The target was a BrnT family toxin from Cytophagales.

Target sequence: MAEFQWDSANIKHVIQDYPERANTTEEVESLFDDPKFNPLPDRVDSRGEQQYSGVGRSNQNRLLFVAFSVRNGQIRPISCRPAGRKARDSYAQDQEKTD

Starting nanobody, numbered sequentially along the chain: QVQLVESGGGLVQAGGSLRLSCAASGSINYVLASGWYRQAPGKERELVAAIDSVGRKFYADSVKGRFTISRDNAKNTVYLQMNSLKPEDTAVYYCNFLERQEINGRTLYDTYWGKGTPVTVSS

Here is the predicted structure of the unmutated complex.
Amino acid sequence: MAEFQWDSANIKHVIQDYPERANTTEEVESLFDDPKFNPLPDRVDSRGEQQYSGVGRSNQNRLLFVAFSVRNGQIRPISCRPAGRKARDSYAQDQEKTD
Amino acid sequence: QVQLVESGGGLVQAGGSLRLSCAASGSINYVLASGWYRQAPGKERELVAAIDSVGRKFYADSVKGRFTISRDNAKNTVYLQMNSLKPEDTAVYYCNFLERQEINGRTLYDTYWGKGTPVTVSS
């Protein structure tokens, strides 16, 4: 089971600012248990922190796009939203299971 | 303890080629993604190329058609073949690995950076 970093800043940004998305910390965390979750490197932010993003299927059976960083072995979610058409197509195009 | 070691950098004339290698030392489990970044003096570090766990590749527009990323999973090594080099490719090149591992029922995600390998392309 992965470990996560949540504080008031990312709870606000990921959960509270977008009530229509119906995100919960539990569902966001469940994306990282999807065996088809296949993140890619994304940008390095202005502070030099590496960001990643990917699409996963949640424990509520939603396809969600998540952006995150890794700090001290912990996942720090940055944003999470329902996957758009391009992200859904990319997820369906994952050829083989990685394990 | 995992360390990434870049090699293959150096001085080359414009139009030349270099092949960078990034090898993980130590005990590394499952590499979800790897990327090559570069940073020129006074500029932000930028993603140059990336490869995911199923071999899907990404390139920055500035290097498409000239650079090729590849990997050797048996050696936990990622390569960047740089052809048709230009002076604007001059930078320190860094590799990045994203690791996933399962330990005692826990899933850990870790990220690693190499120390960088300088590349200078003379006109």
């Amino acid at each position: 089971m992965a470990e996560f970093q949540w504080d008031s800043a990312n709870i606000k940004h990921v959960i509270q600012d977008y009530p229509e998305r119906a995100n919960t910390t539990e569902e966001v965390e469940s994306l990282f248990d999807d065996p088809k979750f296949n993140p890619l490197p994304d940008r390095v932010d202005s502070r030099g922190e590496q960001q990643y993003s990917g699409v996963g299927r949640s424990n509520q059976n939603r396809l969600l796009f998540v952006a995150f960083s890794v700090r001290n072995g912990q996942i720090r979610p940055i944003s999470c939203r329902p996957a758009g058409r391009k992200a859904r197509d990319s997820y369906a195009q994952d050829q083989e299971k990685t394990d | 303890q995992v360390q990434l070691v870049e090699s293959g950098g150096g001085l080359v004339q414009a139009g030349g080629s270099l092949r960078l290698s990034c090898a993980a030392s130590g005990s590394i489990n499952y590499v979800l993604a790897s990327g090559w970044y570069r940073q020129a003096p006074g500029k932000e570090r930028e993603l140059v190329a990336a490869i995911d766990s199923v071999g899907r590749k990404f390139y920055a527009d500035s290097v498409k058609g000239r650079f090729t990323i590849s990997r050797d999973n048996a050696k936990n090594t990622v390569y960047l073949q740089m052809n048709s080099l230009k002076p604007e490719d001059t930078a320190v090149y860094y590799c990045n690995f994203l690791e996933r591992q399962e330990i005692n029922g826990r899933t850990l995600y870790d990220t690693y950076w190499g120390k960088g390998t300088p590349v200078t392309v003379s006109s």

All structures and binding outcomes described here were predicted by computation rather than measured.

## Step 1: Threonine 111 to tryptophan

Changing threonine 111 to tryptophan in the binder's CDR3 had a negative predicted effect. The threonine had rested against target Tyr52 and hydrogen-bonded to it. The variant could not be placed reliably, so its contacts were unknown, but the bulky indole ring probably lacked room. The starting design remained the current lead.

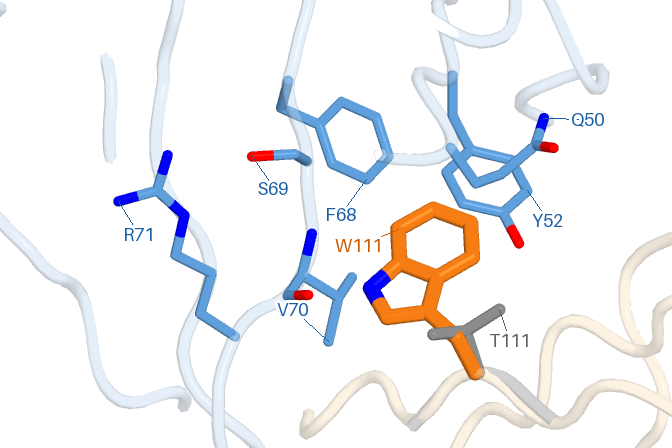
Threonine 111 (gray) to tryptophan (orange), overlaid on the earlier pose, with target residues including Gln50, Tyr52 and Val70 in blue. The close-ups each come from a single predicted structure, whose polar contacts are dashed; the text counts only contacts that most of the models share.

## Step 2: Tyrosine 30 to methionine

The substitution of tyrosine 30 to methionine in CDR1 was predicted to be neutral and was not kept. Neither side chain made a stable contact with the target, which suggested that the interface did not depend on the ring.

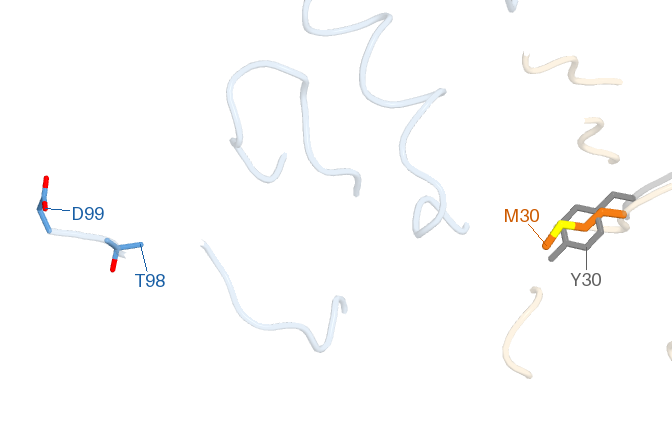
Tyrosine 30 to methionine, with target Thr98 and Asp99.

## Step 3: Leucine 98 to valine

Shortening leucine 98 to valine in CDR3 was expected to hurt badly. Leucine had lain against target Pro39 and Tyr52, whereas the variant yielded no dependable model of the complex. Valine is also hydrophobic, but it branches closer to the backbone and may have been unable to reach those rings.

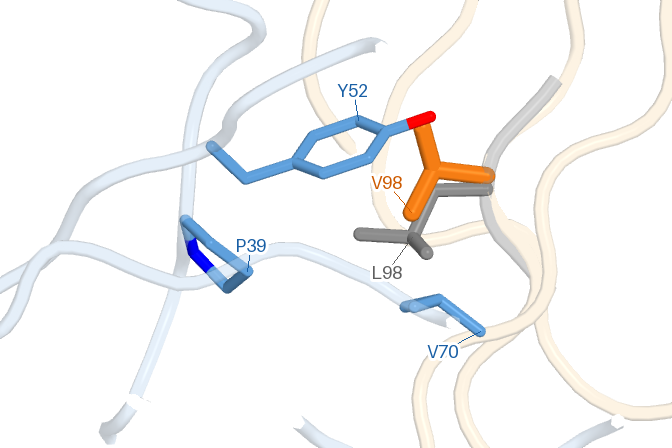
Leucine 98 to valine, overlaid on the earlier pose, with target Pro39, Tyr52 and Val70.

## Step 4: Tyrosine 109 to asparagine

For tyrosine 109 to asparagine, also in CDR3, the predicted effect was negative. The tyrosine had covered a hydrophobic patch formed by target Ala2, Phe32 and Ile75. The variant's placement was uncertain, but a short polar amide seemed a poor substitute for a broad ring on such a surface.

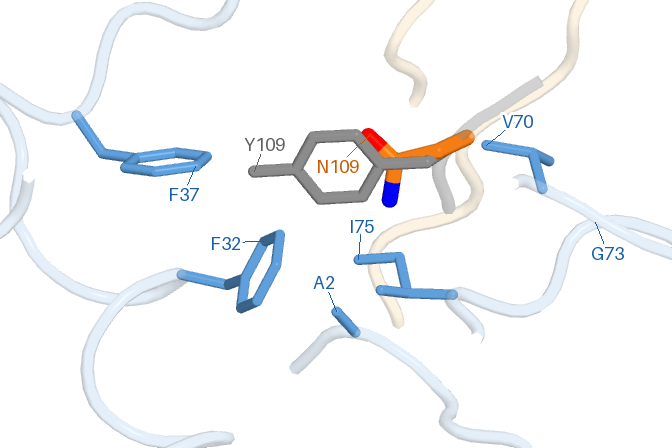
Tyrosine 109 to asparagine, with target residues including Ala2, Phe32 and Ile75.

## Step 5: Arginine 106 to histidine

Changing arginine 106 to histidine in CDR3 made little predicted difference, and arginine stayed. Its salt bridge with target Glu3 gave way to a glancing contact with Met1, and binder Tyr109 lost its packing against target Phe32. Neither interaction appeared essential. Salt bridges often contribute little when water can satisfy both charges instead.

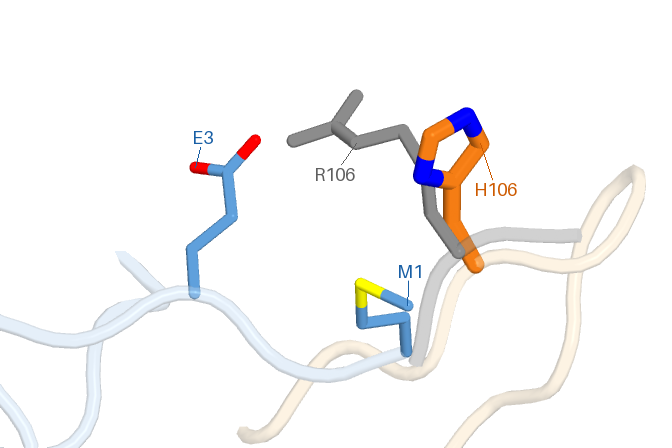
Arginine 106 to histidine, with target Met1 and Glu3.

## Step 6: Tyrosine 109 to arginine

The predicted effect of tyrosine 109 to arginine was strongly negative. No trustworthy pose emerged to show what replaced the ring's contacts with target Ala2, Phe32 and Ile75. Burying a charge there would probably be costly. Together with the asparagine result, this suggested that the patch preferred a large, mostly nonpolar partner.

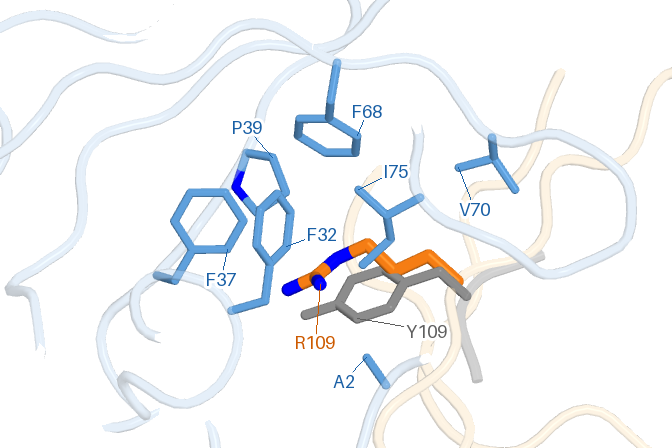
Tyrosine 109 to arginine, overlaid on the earlier pose, with target residues including Ala2, Phe32 and Ile75.

## Step 7: Alanine 33 to methionine

Enlarging alanine 33 to methionine in CDR1 was expected to hurt. The alanine's methyl group had sat against target Pro41, and the variant had no reliable binding geometry. If alanine already filled the space, a longer side chain may have pushed the surfaces apart.

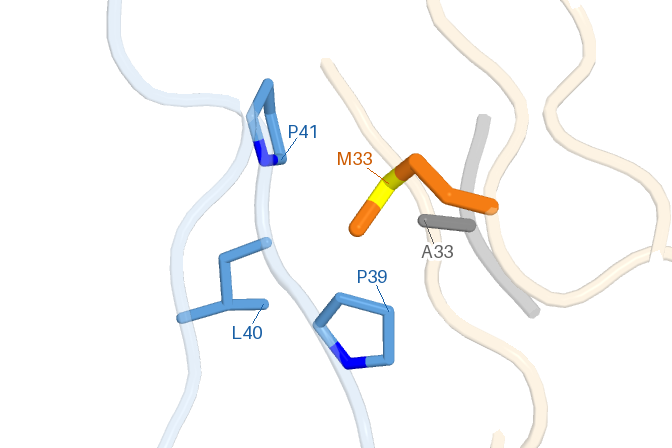
Alanine 33 to methionine, with target Pro39, Leu40 and Pro41.

## Step 8: Tyrosine 30 to phenylalanine

Tyrosine 30 to phenylalanine was expected neither to help nor to hurt, and it was set aside. The substitution removed only a hydroxyl, and with or without that group the ring had no lasting contact with the target.

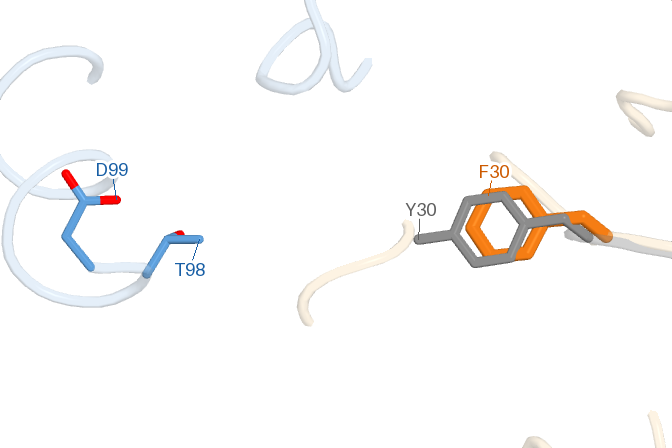
Tyrosine 30 to phenylalanine, with target Thr98 and Asp99.

## Step 9: Tyrosine 30 to arginine

With tyrosine 30 to arginine, the predicted effect was neutral, leaving the starting design as the current lead. Arginine merely grazed target Pro35, while binder Asp52 came near the similarly charged target Asp94. Position 30 had now tolerated aliphatic, aromatic and charged replacements, as might be expected on the fringe of an interface.

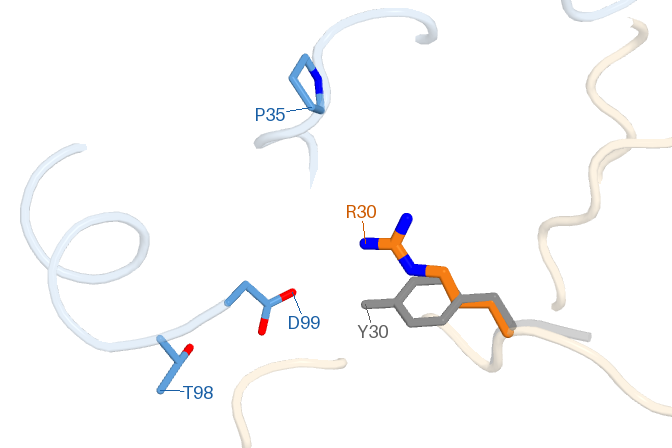
Tyrosine 30 to arginine, with target Pro35, Thr98 and Asp99.

## Step 10: Glycine 105 to serine

Changing glycine 105 to serine in CDR3 was expected to help, and this variant became the current lead. Both residues made the same backbone hydrogen bond with target Met1. The differences lay further along the loop, where binder Tyr109 gained a backbone-to-backbone hydrogen bond with target Gly73 and gave up its packing against Ala2 and Phe32. Serine allows fewer backbone conformations than glycine, so it may have steadied the loop in a more suitable shape.

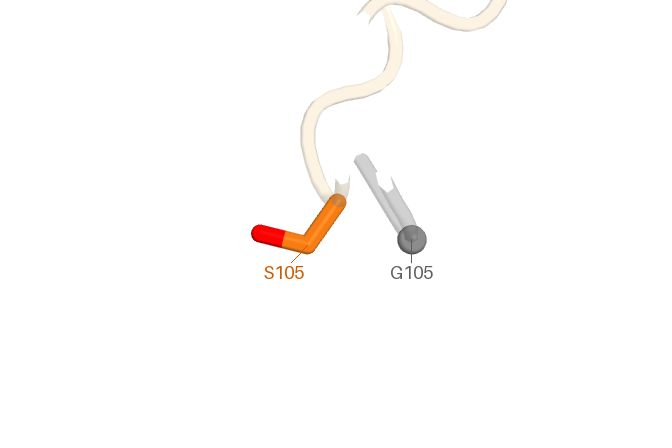
Glycine 105 to serine, with no target residue close enough to be drawn.

## Step 11: Threonine 111 to serine

Trimming threonine 111 to serine had a strongly positive predicted effect, and it joined Ser105 in the current lead. Serine preserved both the hydrogen bond and the packing with target Tyr52. In addition, binder Leu98 now reached target Val70, and binder Asp110 hydrogen-bonded to the backbone of target Gly73. Removing a methyl group plausibly let CDR3 settle closer without sacrificing the hydroxyl.

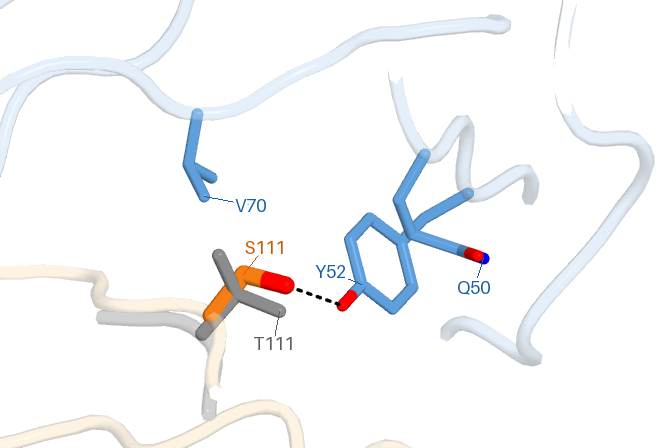
Threonine 111 to serine, with target Gln50, Tyr52 and Val70.

## Step 12: Serine 111 to valine

Serine 111 to valine was expected to hurt severely. Valine touched target Tyr52 and Val70 but could not hydrogen-bond to the tyrosine. Binder Leu98 also lost target Val70, and binder Asp110 lost its bond to Gly73. Valine has roughly the shape of threonine without the hydroxyl, so it probably restored the crowding while removing a useful polar contact.

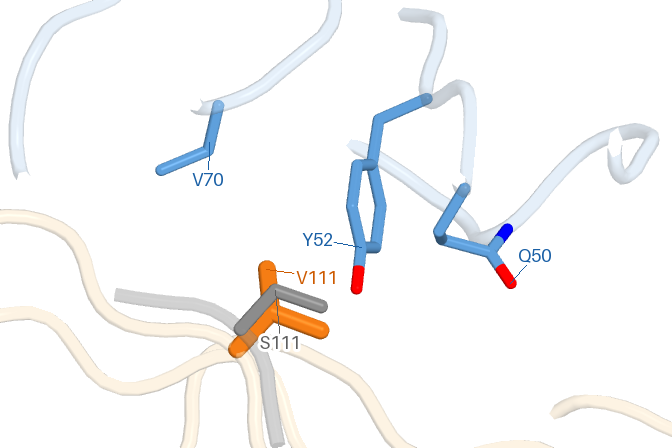
Serine 111 to valine, with target Gln50, Tyr52 and Val70.

## Step 13: Valine 54 to glutamine

The prediction hardly moved for valine 54 to glutamine in CDR2, so valine was retained. It had only brushed target Asn38 and Thr98, and glutamine made similarly faint contact with Asn38 and Asp94. Placing an amide near these polar residues produced no new hydrogen bond.

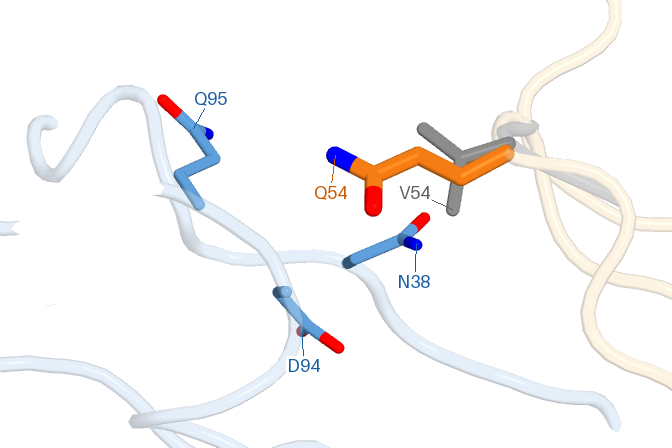
Valine 54 to glutamine, with target Asn38, Asp94 and Gln95.

## Step 14: Serine 111 to alanine

Reducing serine 111 to alanine had a negative predicted effect. Alanine still lay against target Tyr52, but the hydrogen bond disappeared, as did the contact between binder Leu98 and target Val70. The setback was smaller than with valine. Taken together, the variants at 111 suggested that both small size and a hydroxyl mattered, and serine combined them best.

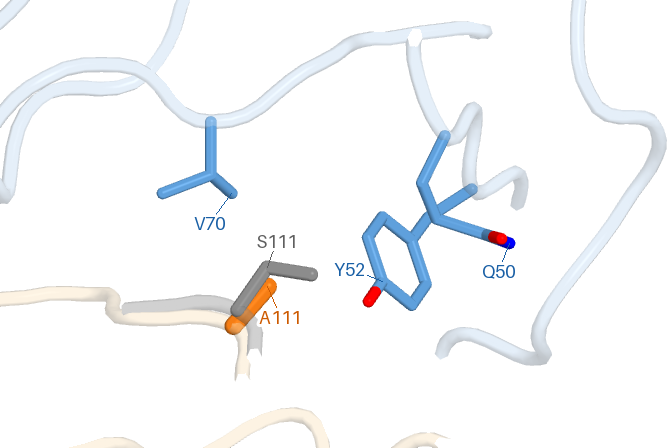
Serine 111 to alanine, with target Gln50, Tyr52 and Val70.

## Step 15: Alanine 33 to serine

For alanine 33 to serine, the predicted effect was sharply negative. Serine kept the contact with target Pro41, yet binder Leu98 and Leu108 lost their packing against target Val70 and Gly73, respectively. The local contacts did not explain so large a change. One possibility, consistent with the methionine result, was that this snug nonpolar site accepted neither extra bulk nor an unpaired hydroxyl.

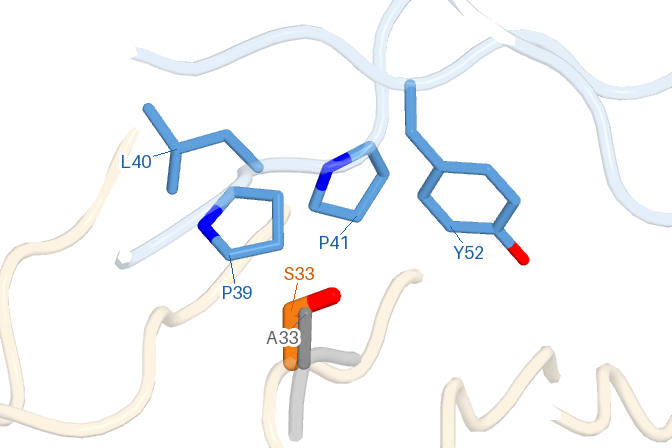
Alanine 33 to serine, with target Pro39, Leu40, Pro41 and Tyr52.

## Step 16: Asparagine 96 to glutamine

Lengthening asparagine 96 to glutamine in CDR3 was expected to hurt greatly. Glutamine retained the packing against target Gln50 and the hydrogen bond to Tyr52, and even added packing against that tyrosine. Elsewhere, however, binder Leu47 came away from target Pro41, and binder Leu98 from target Val70. The extra methylene may have acted as a wedge, gaining a local contact at the expense of the wider fit.

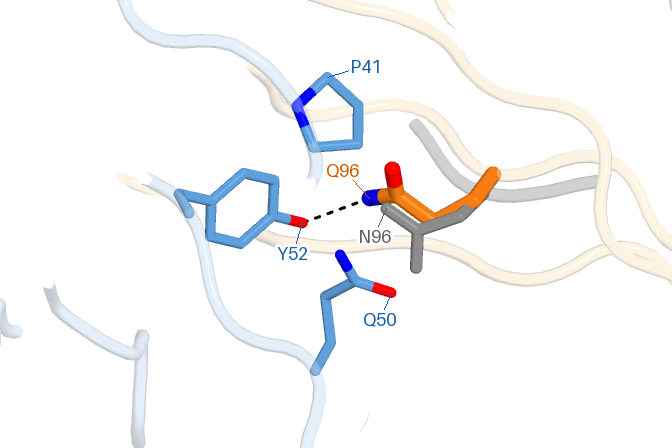
Asparagine 96 to glutamine, with target Pro41, Gln50 and Tyr52.

## Step 17: Isoleucine 51 to leucine

Isoleucine 51 to leucine in CDR2 had no appreciable predicted effect and was not carried forward. Isoleucine had skimmed target Leu40, and leucine skimmed both Leu40 and Pro41. Binder Ala33 gained packing against target Leu40, and binder Leu98 against target Phe68, but these additions did not translate into better predicted binding.

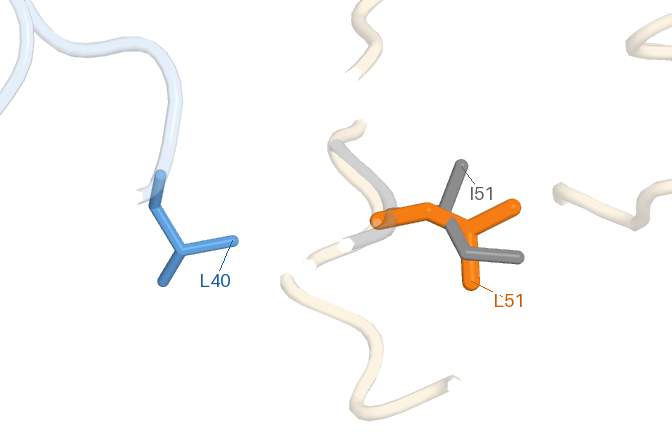
Isoleucine 51 to leucine, with target Leu40.

## Step 18: Aspartate 52 to asparagine

Changing aspartate 52 to asparagine in CDR2 had a positive predicted effect, and the substitution was kept. In the current lead, aspartate had simply rested against target Leu40. Asparagine held that contact and added a hydrogen bond to the backbone of target Asn38. Binder Val54 also gained packing against Asn38, and binder Arg56 against target Ser90. Unlike a carboxylate, an amide can donate a hydrogen bond, which may explain the benefit. Removing a negative charge in the vicinity of target Asp94 could also have contributed.

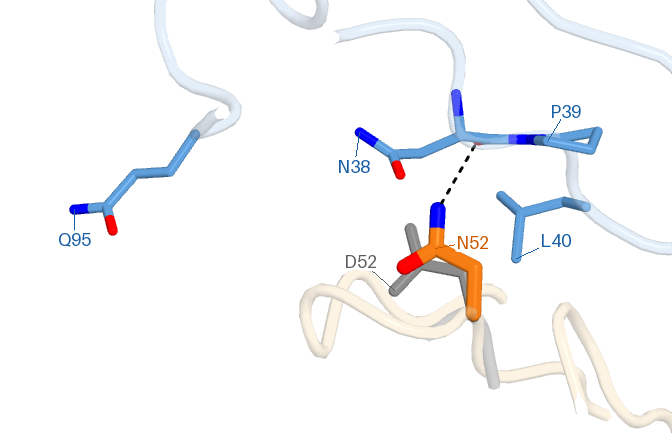
Aspartate 52 to asparagine, with target Asn38, Pro39, Leu40 and Gln95.

## The resulting design

The best design combined glycine 105 to serine, threonine 111 to serine and aspartate 52 to asparagine. Their joint predicted effect relative to the start was strongly positive, and the interface was modelled with confidence.

Final sequence: QVQLVESGGGLVQAGGSLRLSCAASGSINYVLASGWYRQAPGKERELVAAINSVGRKFYADSVKGRFTISRDNAKNTVYLQMNSLKPEDTAVYYCNFLERQEINSRTLYDSYWGKGTPVTVSS

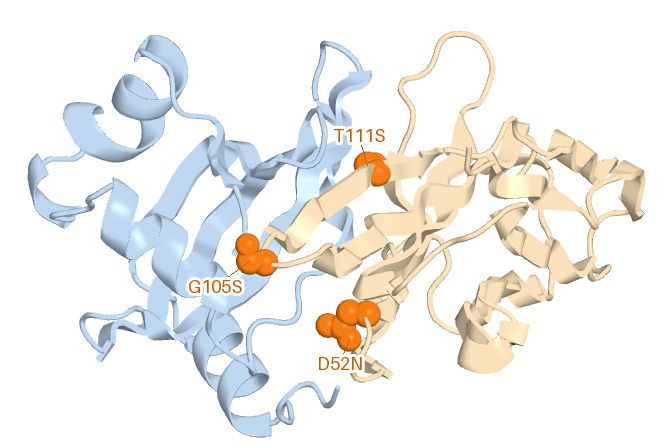
The whole final complex, with the target in pale blue, the binder in pale orange and the side chains that differ from the start as orange spheres.

The predictions favored a close fit around target Pro41, Gln50 and Tyr52. Binder Ala33, Tyr37, Leu47 and Ala50 gathered around the proline, Tyr37 and Trp113 covered target Val44 and Gln50, and binder Asn96, Leu98 and Ser111 engaged target Tyr52. Where this core was varied, the preferences were narrow: a small nonpolar side chain at 33, a short amide at 96, the reach of leucine at 98 and a small hydroxyl-bearing residue at 111.

Around the core, the models preferred an aromatic ring at binder position 109 against target Val70 and Ile75, serine over glycine at 105, and a neutral amide at 52 beside target Asn38. Hydrogen bonds to the backbone of target Met1 and Gly73 secured CDR3, while binder positions 30, 51, 54 and 106 tolerated the substitutions tried without benefit. The predictions argued against extra bulk at 33, 96 or 111, a hydroxyl at 33, loss of the hydroxyl at 111, a shorter side chain at 98, and a small polar or charged residue in place of the ring at 109.